# Side-chain replacements in a minibinder against a Campylobacter RelE/ParE protein

The target was a plasmid stabilization system protein of the RelE/ParE family, from Campylobacter.

Target sequence: MQIIYNDKFNRRTDEIISFIWQDSPARALKFYDDLLETIERVAYMPRKHRKSTTANDERIRDLIFKKYVIPFLIDEENDTIEILSIYGRNLP

Starting binder sequence: MMEKLERFLAELEKEVAGSPEGRELYILFRNYMTIAVMGYERGRTGSPAFEEVKERSRVLLRETSEEVPEVGVAAELSPDGKEVLKILN

Co-folded model of the target and the binder:
Amino acid sequence: MQIIYNDKFNRRTDEIISFIWQDSPARALKFYDDLLETIERVAYMPRKHRKSTTANDERIRDLIFKKYVIPFLIDEENDTIEILSIYGRNLP
Amino acid sequence: MMEKLERFLAELEKEVAGSPEGRELYILFRNYMTIAVMGYERGRTGSPAFEEVKERSRVLLRETSEEVPEVGVAAELSPDGKEVLKILN
């Protein structure tokens, strides 16, 4: 399945990277590398991930990565997975 | 390569000094370009993660240059910039 990154995900990831970068660019590199590696695995078995409790749509699943939740949409008709956002487990 | 990146970034930072919007875009470019150079030096080329870092870097340089055209000119004329930006190819 092809992965599509939603603009909201990109903008929030930019903010997280900027925050980590101020502490250490090396830590920002590792975080981003691990994040994308984890997302790529979603395309492998997307339905094994937990149904989102915040979205009222069974096609939307949550990927847990460290302290973040990453909602993604499974679109079987277009053979795509859209990464919708990324947020901390506490409210935004 | 990191030293060349630092000099190149200093050149671009001067160009965005008078533009708050340009500065915000420049900071994002700096972050991703630094990650790209670090990944390159560590031999992490060829992975999907590294390809995404390159794409983000290309996009952010373009957006910064659209906001502050002098950034695009500086990047084209900078010997350090030309060498560092080859990583994005």

Every structure and outcome described here was computed, and nothing was measured in the laboratory.

Round 1. The starting binder received tyrosine in place of Asn31 and isoleucine in place of Gly39, both in its second helix. Asn31 had hydrogen-bonded to the target's Ser18 and rested against its Trp21, while Gly39 only grazed target Leu29. The variant ranked lower and was set aside. It could not be placed reliably on the target, so there were no new contacts to show which replacement was responsible.

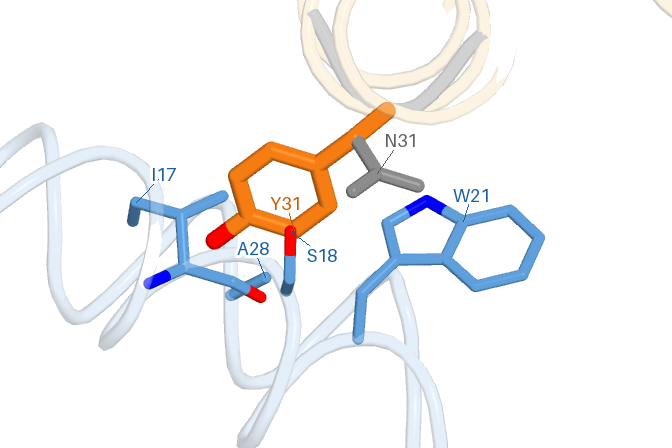
Tyrosine in place of Asn31, laid onto the earlier pose near target Ser18 and Trp21, with the old side chain gray, the new one orange and target residues blue. These views use one predicted model apiece and draw its polar contacts as dashes; only those that persist from model to model count as bonds in the text.

Round 2. Glutamate went in place of Ile35 in the binder's second helix, and lysine in place of Pro48 in its third. Ile35 had lain against target Ala28 and Leu29, and Pro48 against target Glu40. This pair ranked below the start, which remained the current lead. No dependable pose emerged. Putting a charge against a nonpolar patch was a plausible cost, though the glutamate was never tried alone.

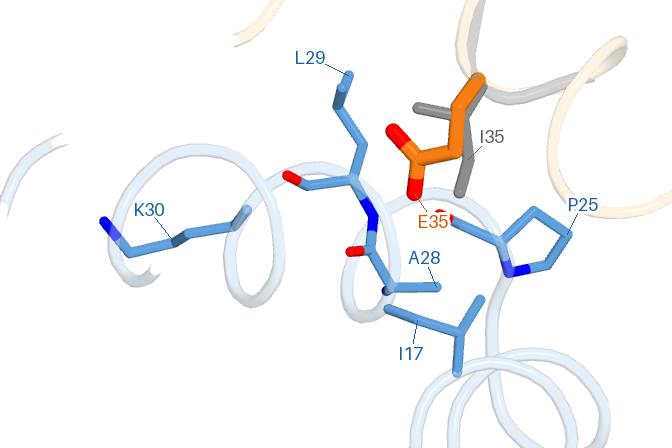
Glutamate in place of Ile35, laid onto the earlier pose near target Ile17, Ala28 and Leu29.

Round 3. The next variant had phenylalanine in place of Leu28 in the second helix and methionine in place of Glu52 in the third. Leu28 had only brushed target Asp14 and Ser18, and Glu52 had touched target Leu36. It ranked higher and became the current lead. Phe28 lay against target Asp14, Glu15 and Ser18, while Met52 reached target Tyr5 as well as Leu36. Elsewhere, binder Glu63 gained a salt bridge to target Arg11, although binder Arg56 also came near that like charge. Fuller packing probably helped, but the credit could not be divided between the replacements.

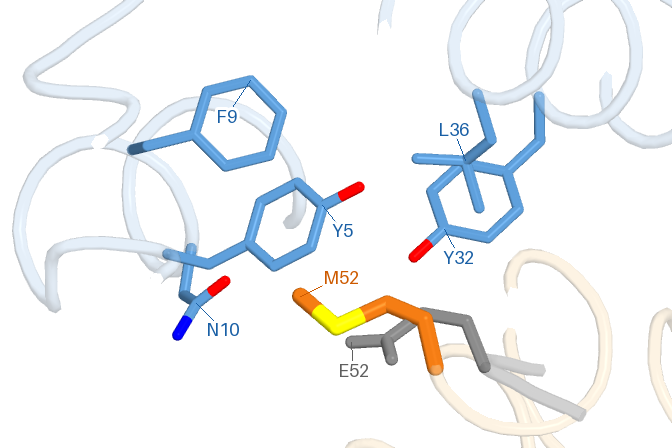
Methionine in place of Glu52, with target Tyr5, Tyr32 and Leu36.

Round 4. Aspartate was tried in place of the binder's Phe28, whose ring had covered target Asp14, Glu15 and Ser18. The result ranked far lower, and phenylalanine stayed. The prediction gave no trustworthy arrangement of the two proteins. Most likely the short, negative side chain both gave up the ring's packing and was repelled by the two acidic target residues.

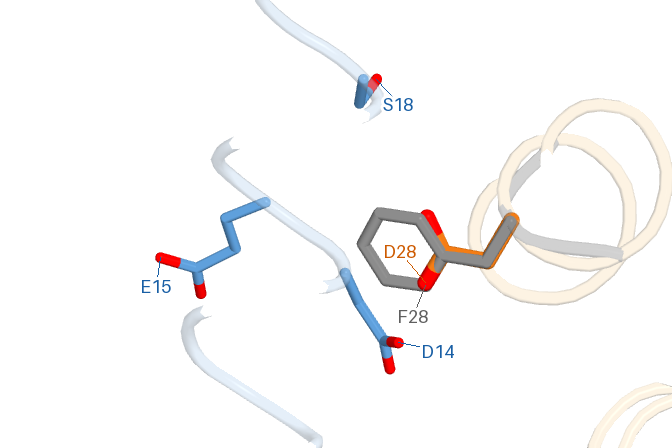
Aspartate in place of Phe28, laid onto the earlier pose beside target Asp14, Glu15 and Ser18.

Round 5. Leucine went in place of Gly39, a second-helix residue with no consistent target contact in the current lead. This design ranked far higher and was carried forward. Leu39 now sat against target Leu29. As the only replacement, it accounted for the gain, probably by covering a hydrophobic side chain that glycine could hardly reach. Leucine also favors a helix much more than glycine does, which may have steadied this part of the binder.

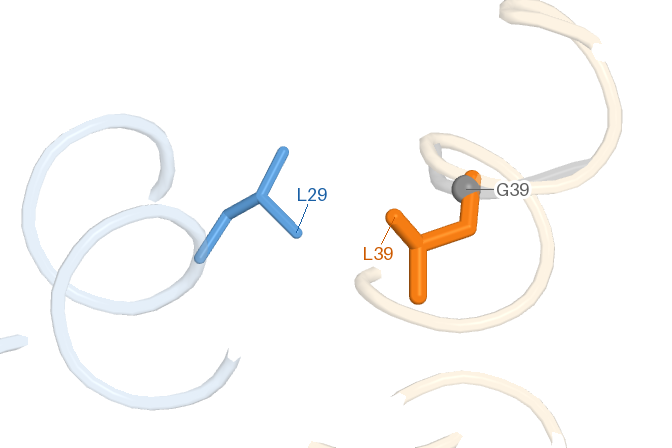
Leucine in place of Gly39, with target Leu29.

Round 6. Histidine in place of Phe28 was combined with alanine in place of Val53, in the third helix. Phe28 had contacted target Asp14, Glu15 and Ser18, and Val53 had leaned on the target's Tyr32. The combination ranked higher and took over as the current lead. His28 still touched Asp14 and Glu15 and added a hydrogen bond to the latter. Ala53 scarcely reached the target's Tyr32, but binder Ile35 and Ala49 now met that ring, while binder Met38 lost contact with target Pro25. A polar partner for the acidic patch, more room for the tyrosine, or both could explain the rise.

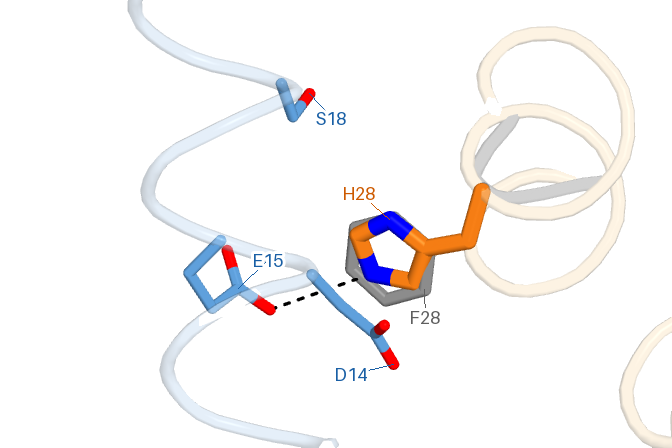
Histidine in place of Phe28, with target Asp14, Glu15 and Ser18.

Round 7. Isoleucine was put in place of the binder's Ala53, which had made only glancing contact with target Tyr32. The design ranked far lower, so alanine was kept. Ile53 did press against the tyrosine, but binder Ile35 lost its own contact with that ring, and binder Pro48 lost target Leu36. The bulky, branched side chain seemed to gain its contact at the expense of the surrounding fit.

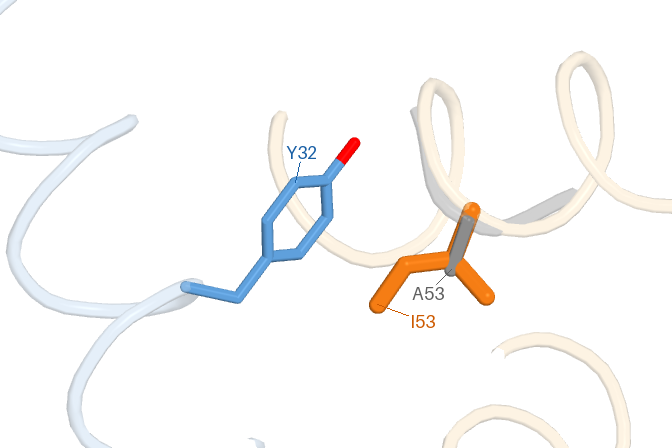
Isoleucine in place of Ala53, with target Tyr32.

Round 8. This round tested glutamine in place of the binder's Met52, which lay across target Tyr5, Tyr32 and Leu36. The ranking was essentially unchanged, and the current lead kept methionine. Gln52 touched the same target residues, suggesting that a flexible side chain of similar length could serve here even with a polar tip.

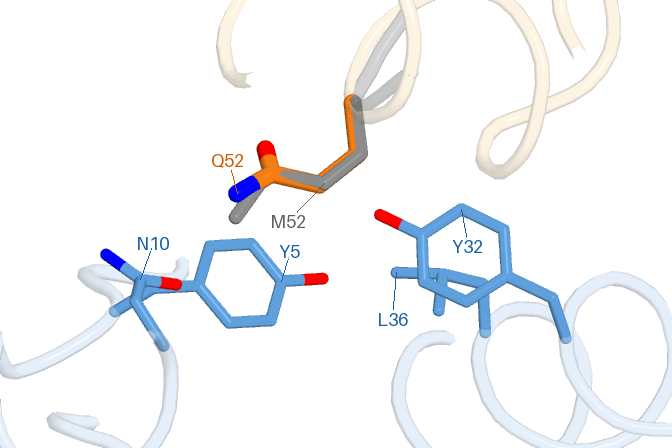
Glutamine in place of Met52, with target Tyr5, Tyr32 and Leu36.

Round 9. Valine went in place of both Thr34 and Leu39 in the second helix, where they had touched target Trp21 and Leu29, respectively. The variant ranked about level with the current lead and was not adopted. Each valine kept its predecessor's partner, although binder Ala49 lost contact with target Tyr32. Valine has nearly the shape of threonine, and at position 39 it apparently still offered enough nonpolar surface.

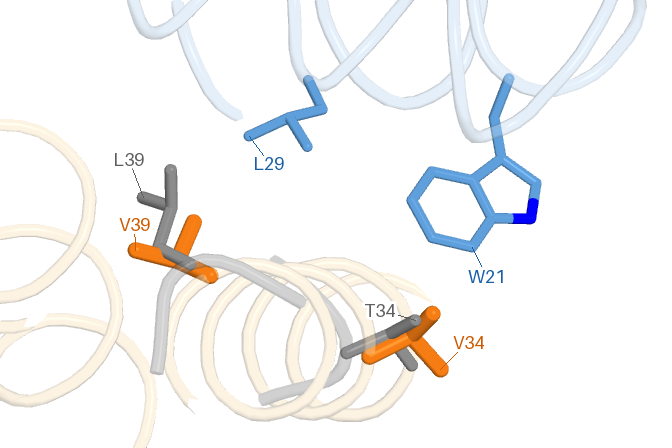
Valine in place of Thr34 and of Leu39, with target Trp21 and Leu29.

Round 10. The binder received leucine in place of Thr34 and, in its third helix, glycine in place of Arg56. Thr34 had rested on target Trp21. Arg56 had touched target Asn10 and formed a salt bridge with target Asp14, while lying near the positive charge of target Arg11. The pair ranked far lower and was dropped. No reliable complex was predicted. Losing the salt bridge, loosening the helix with glycine and crowding Trp21 were all possible causes that this round could not separate.

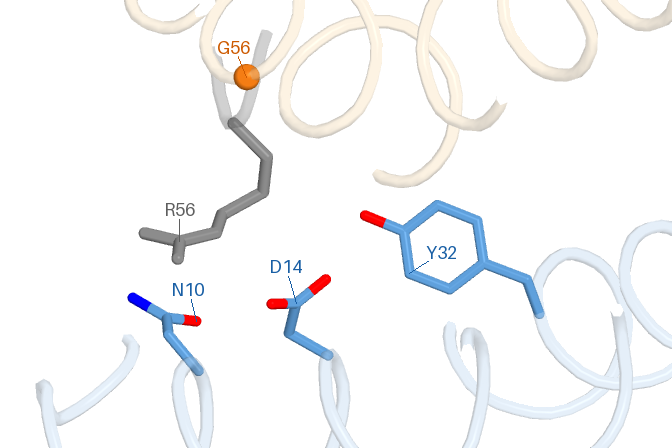
Glycine in place of Arg56, with target Asn10, Asp14 and Tyr32.

Round 11. Two second-helix replacements came together: lysine in place of Glu24 and histidine in place of the binder's own Tyr32. Glu24 had sat near the similarly charged target Glu15. The tyrosine had hydrogen-bonded to the side chain and backbone of target Asp14, and had lain against both that residue and the target's Tyr32. The ranking hardly moved, leaving the current lead in place. Lys24 formed a salt bridge with Glu15, and His32 hydrogen-bonded to target Asp14 and Tyr32. The backbone of binder Ala53 also gained a hydrogen bond to that tyrosine. These contacts looked favorable and did not explain the lack of a gain.

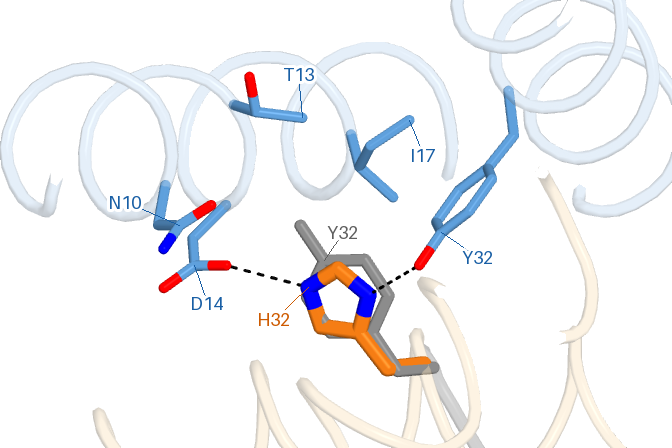
Histidine in place of binder Tyr32, with target Asp14, Ile17 and Tyr32.

Round 12. Leucine was tried in place of the binder's Asn31, which in the current lead lay against target Trp21. It ranked far lower, and asparagine stayed. Leu31 touched target Ile17 as well as Trp21, binder Met38 reached Trp21, and binder Arg44 gained a salt bridge to target Glu37. However, binder His28 lost both its hydrogen bond and its packing with target Glu15. The bulkier, nonpolar side chain may have eased the binder away from the acidic patch, a reading that would also fit the tyrosine in round 1.

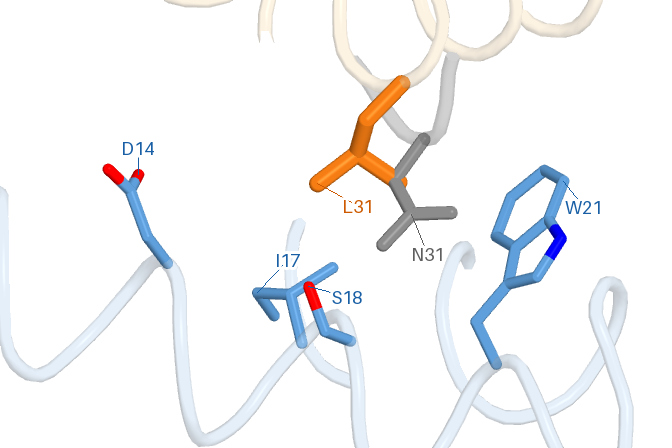
Leucine in place of Asn31, with target Ile17, Ser18 and Trp21.

Round 13. Tyrosine went in place of the binder's Arg56, the salt-bridge partner of target Asp14 and a neighbor of target Asn10 and Arg11. The variant ranked far below the current lead and was discarded. Tyr56 touched Asp14 and hydrogen-bonded to it, but the binder shifted on the target. Its His28 switched hydrogen-bond partners from target Glu15 to Asp14, and its Arg42 and Arg44 formed new salt bridges with target Asp33 and Glu40. A neutral ring apparently could not hold the original arrangement as the charged arginine had.

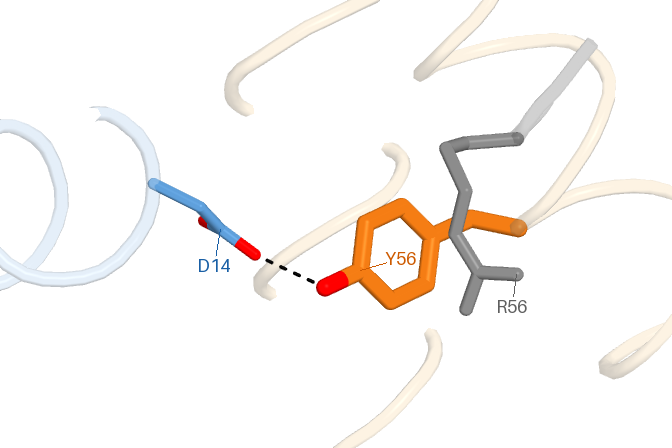
Tyrosine in place of Arg56 beside target Asp14, with the old binder laid onto the new pose.

Round 14. Arginine was put in place of Pro48, which sat early in the binder's third helix against target Leu36 and Glu40. The two designs ranked about the same, and proline was retained. Arg48 kept the Leu36 contact and made a salt bridge with Glu40, while binder Ala49 slipped off target Tyr32. A salt bridge at the edge of an interface competes with water, which may be why this one brought no net benefit.

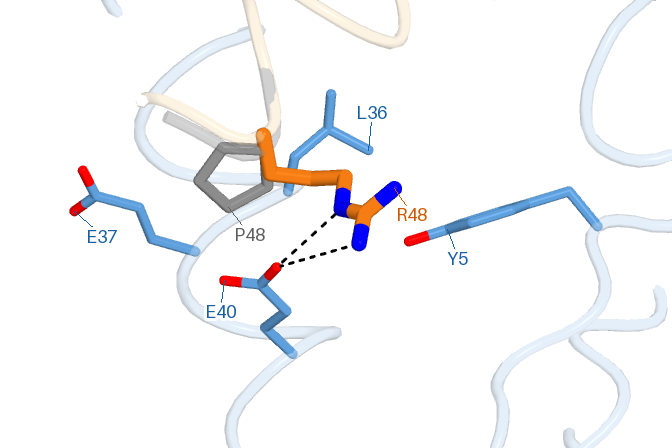
Arginine in place of Pro48, with target Leu36, Glu37 and Glu40.

Round 15. The second helix received leucine in place of Arg30 and glutamate in place of Tyr32. Arg30 had only skimmed target Trp21, whereas the tyrosine had hydrogen-bonded to target Asp14 and touched target Tyr32. This variant ranked far lower and went no further. Its position on the target was too uncertain to read contacts from. Repulsion between the new glutamate and Asp14 was a likely cause, though a cost from replacing Arg30 could not be excluded.

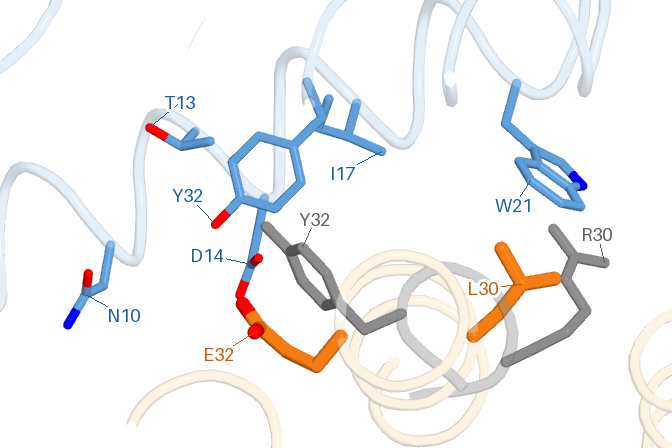
Glutamate in place of binder Tyr32 and leucine in place of Arg30, with target Asp14, Trp21 and Tyr32.

Round 16. Phenylalanine in place of the binder's Tyr32 was paired with arginine in place of Met52. The tyrosine had contacted target Asp14 and Tyr32, and the methionine had spanned target Tyr5, Tyr32 and Leu36. The result ranked roughly even with the current lead, which stayed. Phe32 lost the hydrogen bonds to Asp14 but kept the packing and reached target Ile17. Arg52 preserved methionine's contacts and added a hydrogen bond to target Asn10, its long stem apparently standing in for the nonpolar chain.

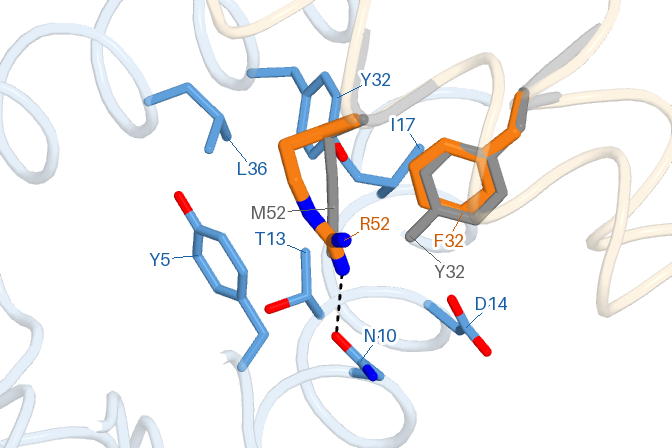
Phenylalanine in place of binder Tyr32 and arginine in place of Met52, with target Tyr5, Asn10, Asp14, Ile17, Tyr32 and Leu36.

Round 17. Asparagine went in place of the binder's Tyr32, and glutamine in place of Glu55 in the third helix. The tyrosine had engaged target Asp14 and Tyr32, while Glu55 had no lasting target contact. The variant ranked neither clearly higher nor lower and was not carried forward. Asn32 hydrogen-bonded to both target residues, and binder Ala53 gained packing and a backbone hydrogen bond with the target tyrosine. Gln55 found no steady partner. The new polar contacts may have made up for the missing ring.

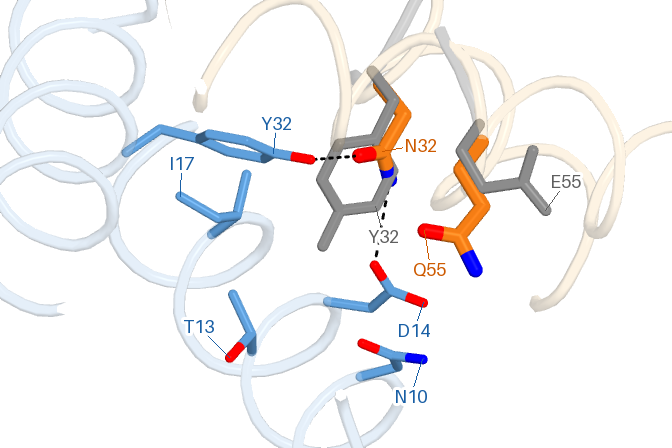
Asparagine in place of binder Tyr32 and glutamine in place of Glu55, with target Asp14, Ile17 and Tyr32.

Round 18. Phenylalanine was tried alone in place of the binder's Tyr32, removing the hydroxyl that had hydrogen-bonded to target Asp14. The ranking held about steady, and the current lead kept tyrosine. Phe32 lay against target Asp14, Ile17 and Tyr32, so the hydrogen bonds seemed dispensable when packing took their place. Set beside round 16, this also suggested that arginine at binder position 52 had made little difference.

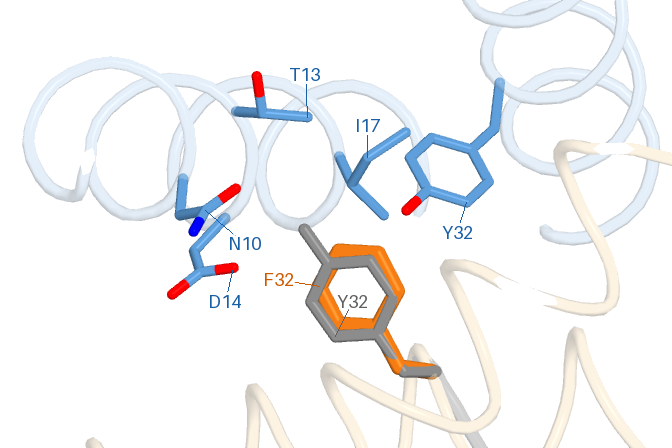
Phenylalanine in place of binder Tyr32, with target Asp14, Ile17 and Tyr32.

Round 19. Leucine went in place of the binder's Arg56, which had rested on target Asn10 and paired with target Asp14. The design ranked lower, and arginine stayed. Leu56 made only faint contact with target Tyr32. Binder His28 lost its hold on target Glu15, and binder Tyr32 lost its hydrogen bond to the backbone of Asp14. Together with the glycine and tyrosine variants, this suggested that the arginine's salt bridge helped organize the neighboring contacts.

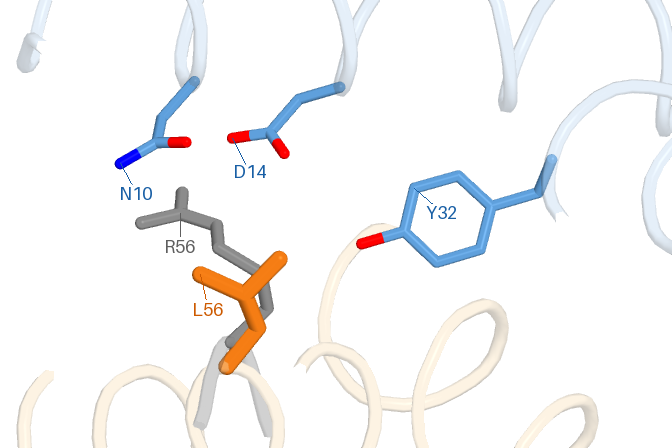
Leucine in place of Arg56, with target Asn10, Asp14 and Tyr32.

The best design overall was the one from round 6, with histidine in place of Leu28, leucine in place of Gly39, methionine in place of Glu52 and alanine in place of Val53. It ranked far higher than the start, and its interface was predicted with confidence.

Final binder sequence: MMEKLERFLAELEKEVAGSPEGRELYIHFRNYMTIAVMLYERGRTGSPAFEMAKERSRVLLRETSEEVPEVGVAAELSPDGKEVLKILN

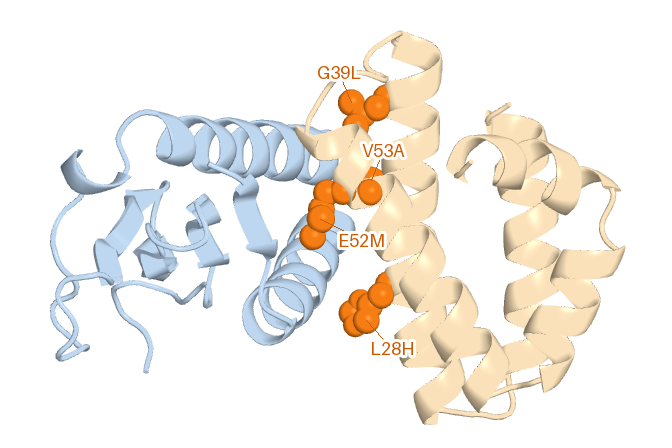
The whole final complex, with the target pale blue, the binder pale orange and the side chains that differ from the start as orange spheres.

On the nonpolar part of the site, the predictions favored a hydrophobic side chain at binder position 39 to cover target Leu29. Leucine gave the clearest single gain, and a variant with valine did about as well. Around target Tyr32, they favored a small residue at binder position 53, with binder Ile35 and Ala49 meeting the ring. Position 52 accepted methionine, glutamine or arginine, all long enough to span target Tyr5 and Leu36. Beside target Trp21, the favored binder residues were compact: asparagine at 31, and threonine or valine at 34.

At the acidic patch of target Asp14 and Glu15, the predictions favored arginine at binder position 56 and a ring at 28, with histidine in the best design. Binder position 32 was more forgiving, as variants with tyrosine, phenylalanine, histidine or asparagine ranked alike, and extra salt bridges from positions 24 and 48 brought no evident gain. The predictions argued most clearly against aspartate at 28, leucine at 31, isoleucine at 53 and the loss of Arg56. Glutamate at 32 or 35 also looked worth avoiding, though each was tried only alongside another replacement.